Target, a putative HicB family RNase H-like nuclease from Gammaproteobacteria: MDATKYNITVRKGVFSGEECYEARVLELPDVAEYADSFEEAYALAIDTVETTAEIFAEKGKVMPVPFEPADDFSGRVTLRMPKTMHRAYSRMAEIEDVSLNHLLVNCLSYALGAFNLKYQEYTDSNPNVIPLSKQSPKVKSIKALPIGSSQSTDELQYA

Starting minibinder, 84 residues: SNFTEEEKKLAKQVLDDAIELARITDENKGFQTLVRLTQRKYNLPLEVMRQIYIIFLKWDLDHPGDWKDYPIKILEQYKKEVDN

This is the structural model for those sequences.
Amino acid sequence: MDATKYNITVRKGVFSGEECYEARVLELPDVAEYADSFEEAYALAIDTVETTAEIFAEKGKVMPVPFEPADDFSGRVTLRMPKTMHRAYSRMAEIEDVSLNHLLVNCLSYALGAFNLKYQEYTDSNPNVIPLSKQSPKVKSIKALPIGSSQSTDELQYA
Amino acid sequence: SNFTEEEKKLAKQVLDDAIELARITDENKGFQTLVRLTQRKYNLPLEVMRQIYIIFLKWDLDHPGDWKDYPIKILEQYKKEVDN
């Protein structure tokens, strides 16, 4: 087990009235370490990750998998739509004096904002929602919502 | 766990301070956060810090479920575990 693969954040701040460094571990949200330097806070967090792994193994528990962000997305996708919808959005793009691609990206951005707002309201009202560090935030994060998951933006557009 | 009597006393003092900090802050802080903030006051050797964390972690793993009540209740339970 390599503790350096875990996502450790270190920040300077005021904690309990004292200026110091806080180290947190994304995958282990209960872990916090405090020290007088960045290096010491990080070293304490590494030690605590290693200690946690030892106890998990002793108890027959599996450590959370280190989060690796899926950051190899090109941002390029091919979208297929009904010809009547393609025509309608093309007309809108001409009226708005933007490219079709630009118009569609704006629609998706709006829908994504509305979706994230619904997710935030759900997680705030449901205390048994598992923290992201324990959910393995793959492409399935949208599917973790109970609202029909791959919900298209079409419903939001009609509303 | 195999705390010496001196280590048990020190761990209880740290947990007592963490309980007091929880009462003052009235924030939804994790109980391990409260313990770690108070441990700095005592300049503990790393091995003692590990042993306190190990007791906390083993107890938390043995009691799965909706244990995430108020921090004070959780800290009081861990203080009892130090004696065992």
């Amino acid at each position: 087990m390599d503790a350096t693969k875990y996502n450790i954040t270190v920040r300077k701040g005021v904690f309990s009235g004292e200026e110091c460094y806080e180290a947190r571990v994304l995958e282990l949200p209960d872990v916090a370490e405090y020290a007088d330097s960045f290096e010491e806070a990080y070293a304490l967090a590494i030690d605590t990750v290693e200690t946690t792994a030892e106890i998990f193994a002793e108890k027959g528990k599996v450590m959370p998998v280190p989060f690796e962000p899926a950051d190899d997305f090109s941002g390029r996708v091919t979208l297929r739509m009904p010809k009547t919808m393609h025509r309608a959005y093309s007309r809108m793009a001409e009226i708005e004096d933007v490219s079709l691609n630009h118009l569609l990206v704006n629609c998706l951005s709006y829908a994504l904002g509305a979706f994230n707002l619904k997710y935030q309201e759900y997680t705030d009202s449901n205390p048994n929602v598992i923290p992201l560090s324990k959910q393995s935030p793959k492409v399935k994060s949208i599917k973790a919502l109970p609202i029909g998951s791959s919900q298209s933006t079409d419903e939001l557009q009609y509303a | 766990s195999n705390f010496t009597e001196e280590e048990k006393k020190l761990a209880k003092q740290v947990l007592d301070d963490a309980i007091e900090l929880a009462r003052i802050t009235d924030e939804n802080k994790g109980f391990q956060t409260l313990v770690r903030l108070t441990q700095r006051k005592y300049n503990l050797p790393l091995e003692v810090m590990r042993q306190i964390y190990i007791i906390f972690l083993k107890w938390d793993l043995d009691h799965p479920g909706d244990w995430k009540d108020y921090p004070i209740k959780i800290l009081e339970q861990y203080k009892k575990e130090v004696d065992n």

The site has an acidic strand region, with target E18, E33 and nearby D36 around Y34, and a helical face running from D47 to K59. Binder helix 2 meets the strands through R36, L37 and R40, while helix 3 lays Y53, I54, L57 and L61 along the target helix.

All structures and binding changes here are computed, not measured. Each trial makes substitutions in the parent sequence, the best binder so far.

## Trial 1

Let's talk about L10E, A11S and T38A, which together are predicted to help binding. None of these binder positions touches the target steadily, before or after. The pose shifts, bringing binder T33 against target A32 and binder W67 against target K143, so any benefit is probably indirect. All three enter the parent sequence.

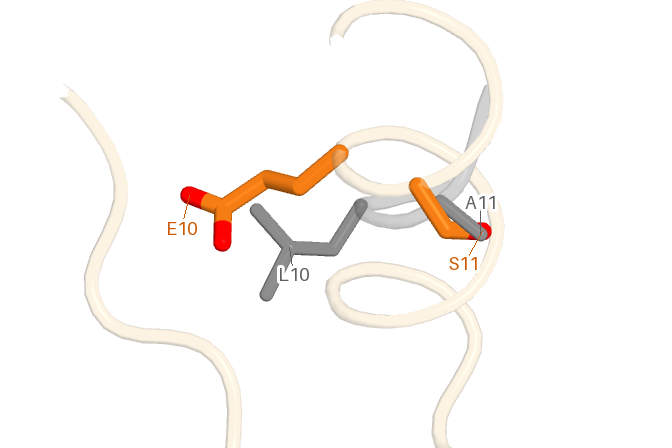
L10E and A11S, with old side chains gray and new ones orange; target residues, blue in these close-ups, are too distant to appear. These views use one predicted model apiece and draw its polar contacts as dashes; a bond that most other predictions lack is treated as absent in the text.

## Trial 2

Once G30E and M49K are in the sequence, predicted affinity is higher. In helix 3, M49 only grazes target L44, whereas K49 rests against it, forms a salt bridge with target E33 and hydrogen-bonds to target T48. Binder position 30 gives up faint contacts near the target's C-terminus.

The pose shifts, dropping the contacts gained in trial 1 and pairing binder K41 with target E18. Positive charge plausibly suits this acidic surface, though neither substitution is tested alone. Both are kept.

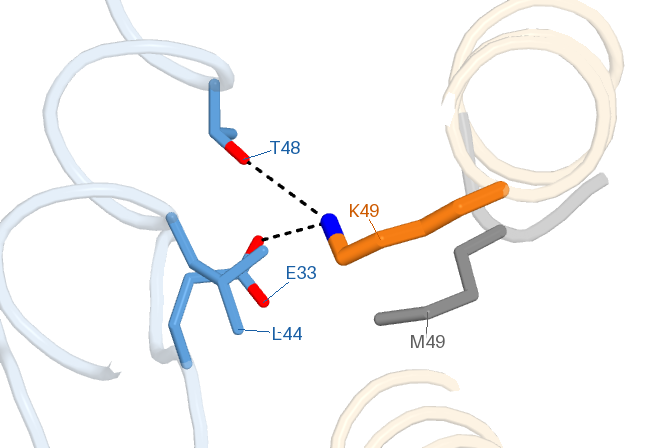
M49K with target E33, L44 and T48.

## Trial 3

In the R50W, L61F variant, the predicted interaction is greatly weakened. No reliable pose emerges. In the parent sequence, R50 pairs with target D47, and L61 sits against target F56 and K61. Tryptophan cannot replace that charge, and phenylalanine may fit poorly at the end of helix 3. Neither is kept.

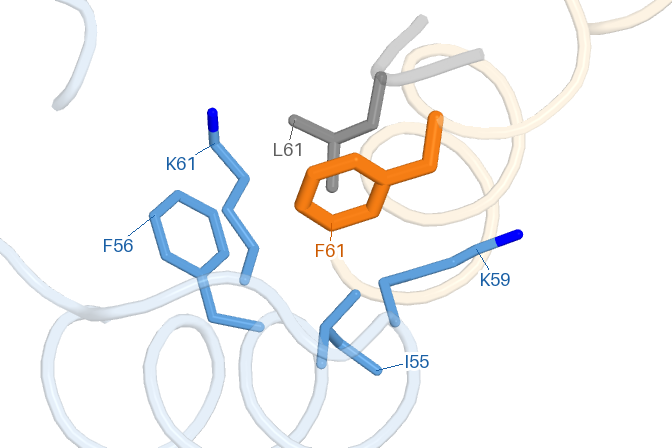
L61F laid onto the parent pose, with target I55, F56, K59 and K61.

## Trial 4

The D26E, E30K, K49Y, Q77E variant, modelled with the target, is seemingly a much weaker binder. Only position 49 has steady contacts to lose, and tyrosine there merely brushes target A32 and E33. As the pose shifts, binder K41 and R50 lose their salt bridges and L46 leaves target D47. New contacts from binder Q32, T33 and R36 apparently do not compensate. The parent sequence stands.

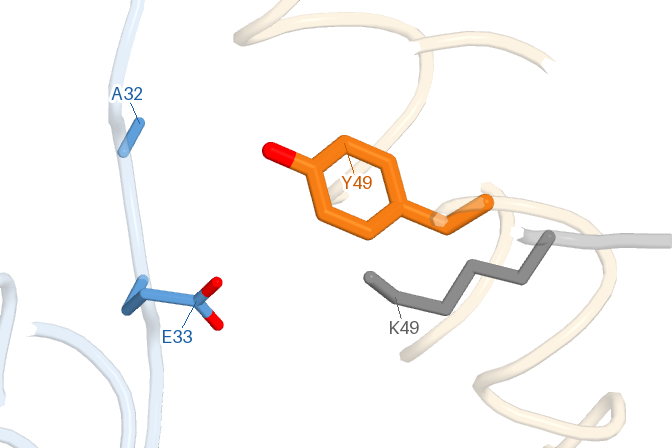
K49Y with target A32 and E33, the old binder laid onto the new pose.

## Trial 5

L57F, K58Q and D62W together are predicted to hurt binding badly. In helix 3, F57 loses leucine's hold on target T52 and I55. Q58 still touches target I55 but has no charge for E58, and W62 trades a salt bridge with target K59 for packing on K59 and K61.

In the shifted pose, binder K29 pairs with target D30, but binder Y53 stops packing against T52. Larger rings seem a poor exchange for the original fit and charges, and the set is dropped.

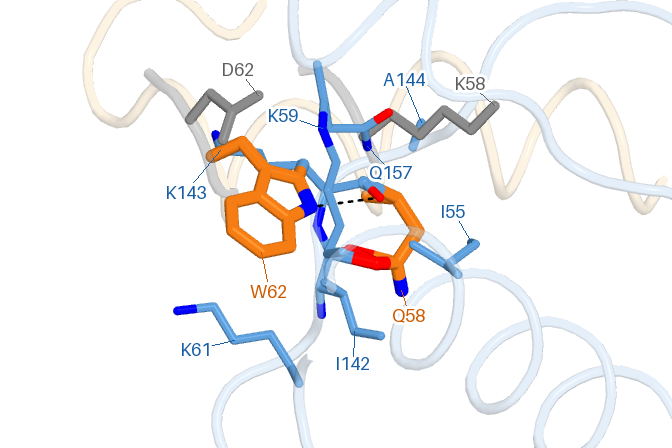
K58Q and D62W with target residues including I55, K59 and K61, the old binder laid onto the new pose.

## Trial 6

With L37A and L57H in the sequence, expected affinity is far lower. The model cannot place the binder with confidence. L37 normally covers target F15 and Y34, and L57 covers T52 and I55. A short alanine and a polar histidine probably weaken the hydrophobic packing of both helices at once. Both leucines stay.

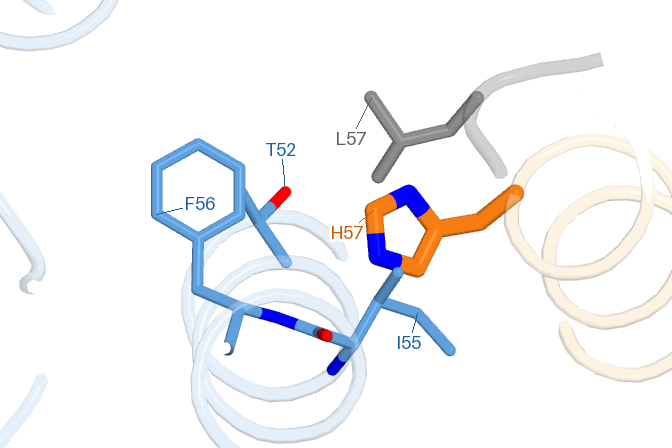
L57H laid onto the parent pose, with target T52, I55 and F56.

## Trial 7

In the R36F, R40V, L57Q, L61V variant, the modelled interaction is much weaker. No dependable pose is found. The substitutions remove the charges that binder R36 offers target E33 and binder R40 offers E18 and D36, while making one helix 3 leucine polar and shortening another. The loss cannot be assigned to any one of them, and all are discarded.

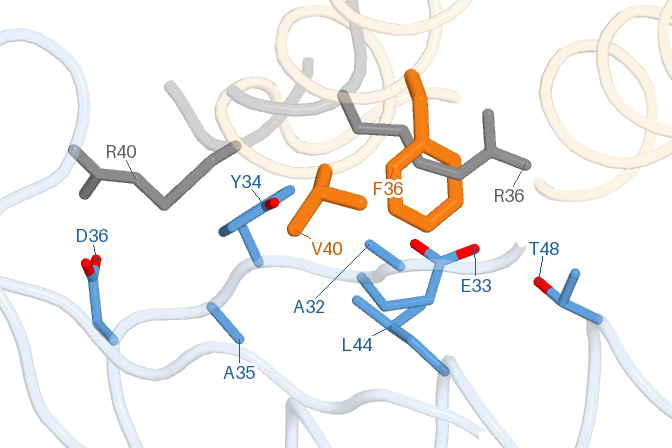
R40V and R36F laid onto the parent pose, with target residues including E33, Y34 and D36.

## Trial 8

The H63K, P71M, E76K, Q77E variant is seemingly a stronger binder in the model. These loop and helix 4 positions make no steady target contact in either form. Binder R50 adds packing to its salt bridge with target D47, but the contacts explain little. Replacing a proline might steady helix 4, a possibility not tested separately. All four join the parent sequence.

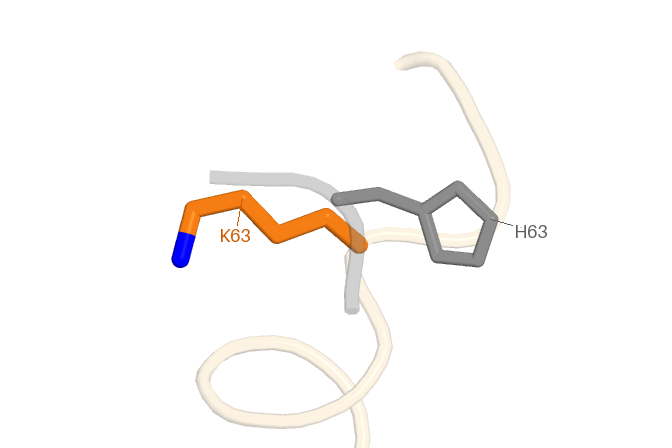
H63K, the old binder laid onto the new pose, with no target residue close enough to draw.

## Trial 9

R36E with L61M is predicted to hurt binding severely. The binder adopts a different pose, in which E36 lies against target F15 and Y34 and hydrogen-bonds to S16, without arginine's salt bridge to target E33. M61 keeps leucine's partners, target F56, K59 and K61. Reversing a charge beside an acidic surface is the likelier cause. Neither is retained.

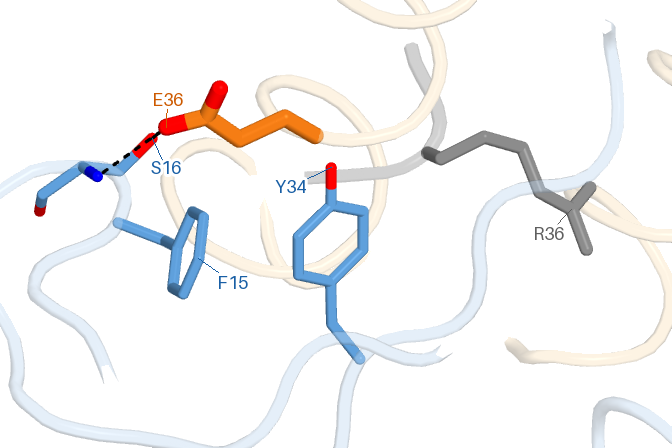
R36E with target F15, S16 and Y34, the old binder laid onto the new pose.

## Trial 10

Once E30K, R40T and L57Q are in, predicted affinity falls sharply. The pose becomes uncertain. Threonine lacks the reach and charge with which R40 spans target C20, Y34 and A35 and pairs with E18 and D36. Glutamine puts a polar group where L57 meets target T52, I55 and F56. Binder E30 has no steady contact to lose. The parent sequence is unchanged.

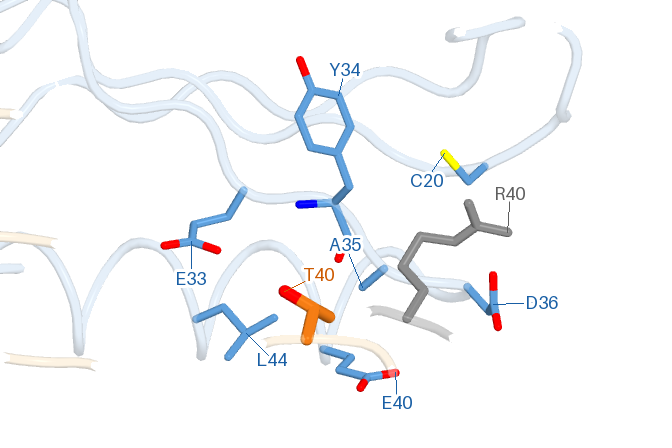
R40T laid onto the parent pose, with target residues including C20, Y34, A35 and D36.

## Trial 11

In the I19L, R23W, Y53Q, L61W variant, the computed interaction is greatly weakened. No convincing complex forms. The two helix 1 positions lie off the interface, but Y53 covers target V31, T48, T51 and T52 and hydrogen-bonds to T52. Glutamine probably cannot replace that broad ring, and W61 may crowd target F56. None is carried forward.

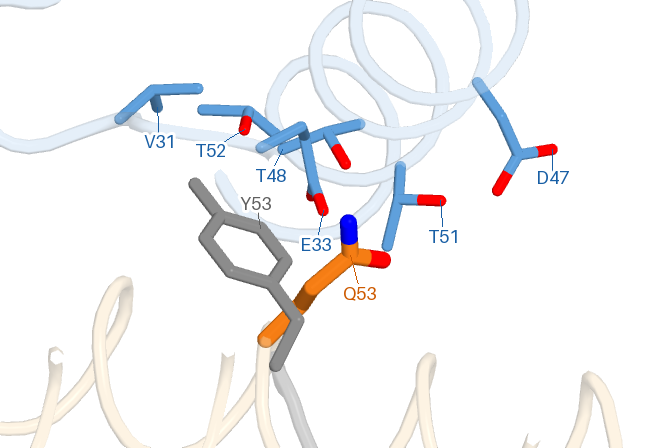
Y53Q laid onto the parent pose, with target residues including V31, T48, T51 and T52.

## Trial 12

Modelled in complex, the R40Y, L46N, L61M variant appears to be a far weaker binder. The pose is different: Y40 touches only target F15, and N46 leaves target D47 to skim Y34 and L44. M61 keeps its partners and adds target I55 and a backbone hydrogen bond to K61, which seemingly cannot offset the loss of arginine's salt bridges. The set is dropped.

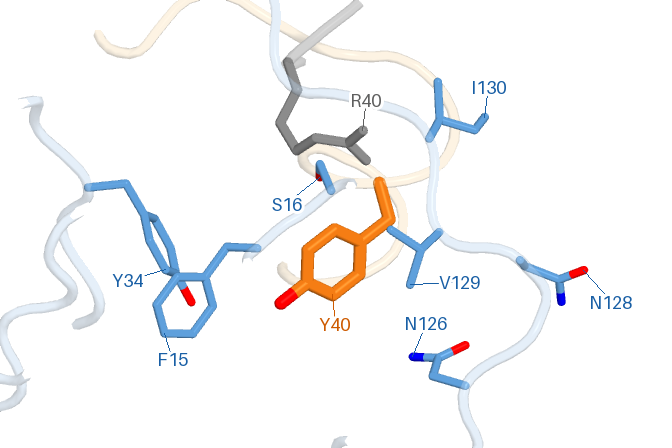
R40Y with target residues including F15, S16 and Y34, the old binder laid onto the new pose.

## Trial 13

Next come E20D, R36Y, R40Y and K49F, which are predicted to hurt binding heavily. No pose is trustworthy. Binder E20 is off the interface, and K49 by now only grazes target E40 and L44. The likelier cost is losing both arginines, since tyrosines can pack but cannot form salt bridges with target E18, E33 or D36. The parent sequence stands.

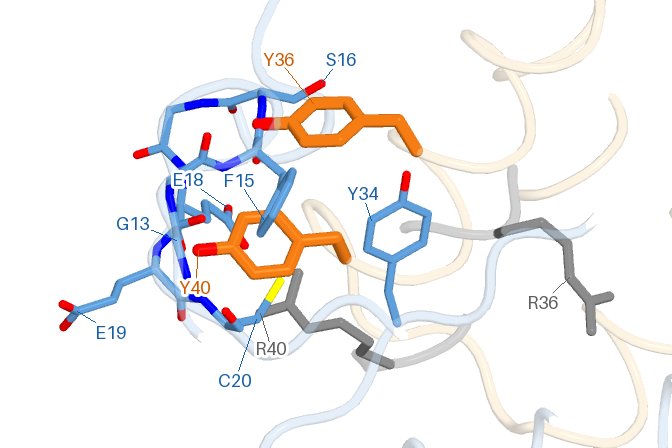
R40Y and R36Y laid onto the parent pose, with target residues including F15, E18, C20 and Y34.

## Trial 14

With L37W, I54H and L61Q in place, expected affinity is much lower. The model settles on no clear pose. Tryptophan may be too bulky where L37 meets target F15 and Y34. The other two make nonpolar contacts more polar, where I54 meets target T51 and I55 and where L61 meets F56. All three are discarded.

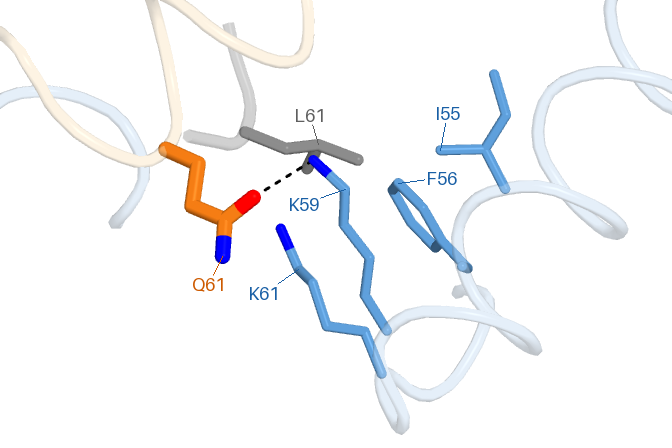
L61Q with target I55, F56, K59 and K61.

## Trial 15

In the R36Y, R40K variant, the predicted interaction is far weaker. The binder sits differently, and Y36 makes no steady contact. K40 keeps the salt bridge to target E18 but loses D36 and the packing on C20, Y34 and A35. Charge alone may be insufficient at binder position 40, though the change at 36 clouds that inference. Both arginines stay.

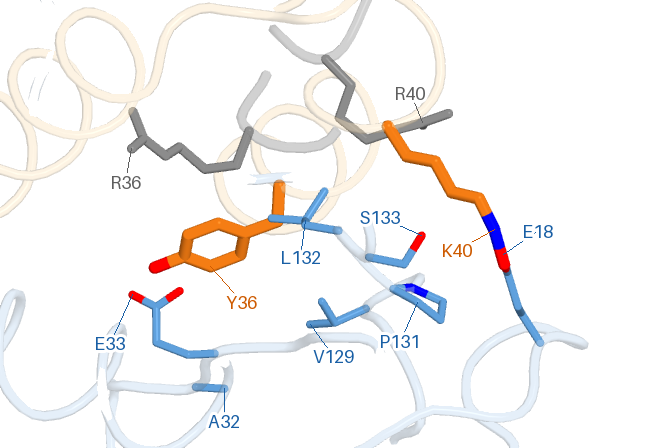
R40K and R36Y with target residues including E18, A32 and E33, the old binder laid onto the new pose.

## Trial 16

The L34Y, R40Y variant is seemingly a weaker binder when modelled with the target. Here Y40 preserves packing on target C20, Y34 and A35 and hydrogen-bonds to D36, but both salt bridges go. Binder position 34 loses a faint touch on target S16, and binder T33 slips off target Y34 as the pose shifts. The retained packing may explain why this loss is milder than in other R40Y variants. Neither is kept.

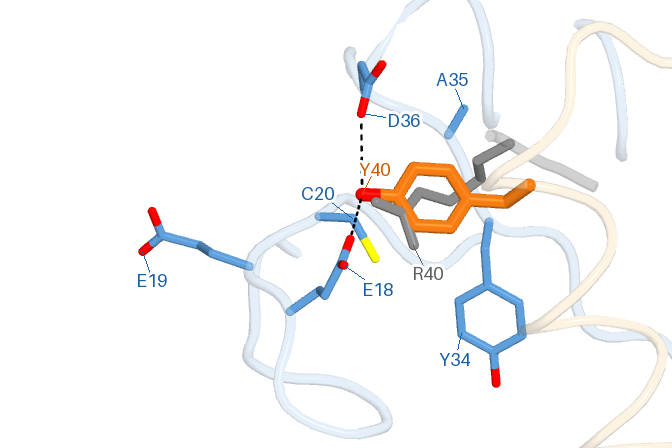
R40Y with target E18, E19, C20, Y34, A35 and D36.

## Trial 17

Consider I19L and K41M, together predicted to hurt binding greatly. No reliable pose is found. Methionine cannot keep binder K41's salt bridge with target E18, which offers the simplest explanation. I19 makes no steady target contact, but its substitution could disturb the binder's own packing. Both are dropped.

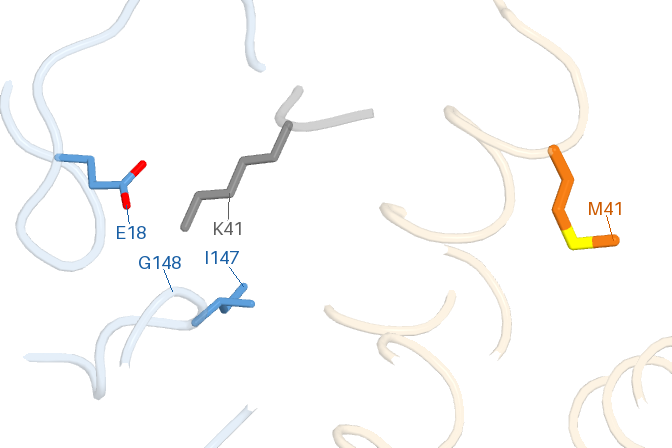
K41M laid onto the parent pose, with target E18, I147 and G148.

## Trial 18

Once K29N, R36K, R40V and L61Y are in the sequence, computed affinity is far lower. The placement is again uncertain. K29 only brushes target D30, and K36 keeps its charge, but valine cannot reproduce R40's salt bridges and tyrosine adds bulk beside target F56. Their separate effects are unknown, and none is kept.

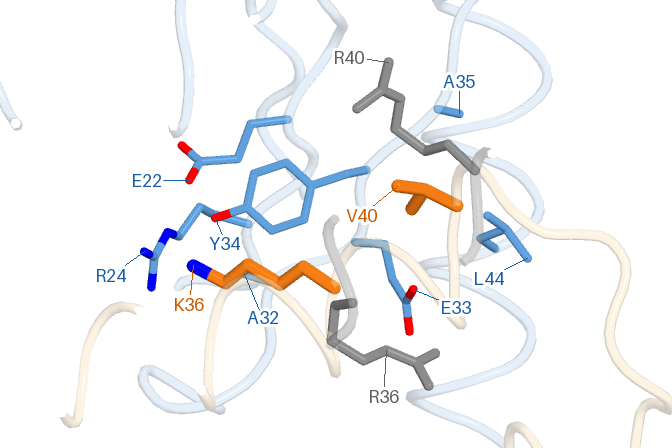
R40V and R36K laid onto the parent pose, with target residues including E33, Y34 and A35.

## The resulting design

The best design comes from trial 8 and carries the substitutions of trials 1, 2 and 8. It has a confidently modelled interface and is predicted to bind far better than the start.

Final sequence: SNFTEEEKKESKQVLDDAIELARITDENKEFQTLVRLAQRKYNLPLEVKRQIYIIFLKWDLDKPGDWKDYMIKILKEYKKEVDN

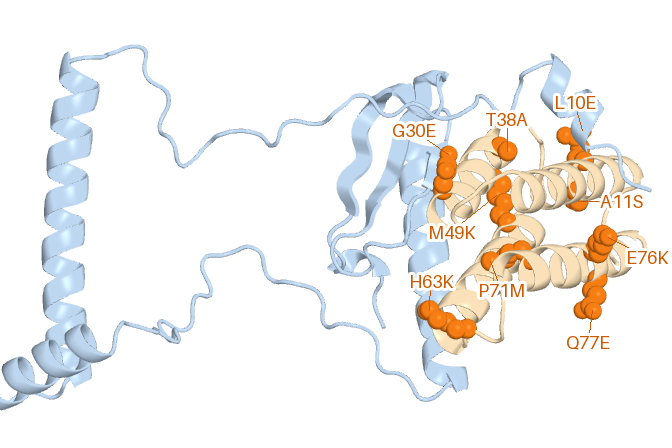
The final complex, with the target pale blue, the binder pale orange and side chains that differ from the start as orange spheres.

On helix 2, the predictions favor positive charge facing the acidic strands: R36 for target E33, R40 for E18 and D36, and K41 for E18. Arginine seems especially suited to position 40, where it supplies both charge and packing. L37 provides a medium-sized hydrophobic contact with target F15 and Y34.

On helix 3, they favor Y53's ring and hydroxyl at target T52, with aliphatic I54, L57 and L61 along target T51 to F56. Complementary charges flank this strip, binder R50 at target D47 and binder D62 at target K59. Lysine is favored at binder position 49, although its salt bridge does not persist. Binder D60 remains near the like-charged target D30, and no trial tests it.

Because substitutions always come in groups, these preferences are inferences. The predictions argue against removing or reversing the interface's paired charges, and against polar or bulky aromatic replacements for its aliphatic residues. Every predicted gain leaves those central side chains intact and changes positions at the rim or away from the target.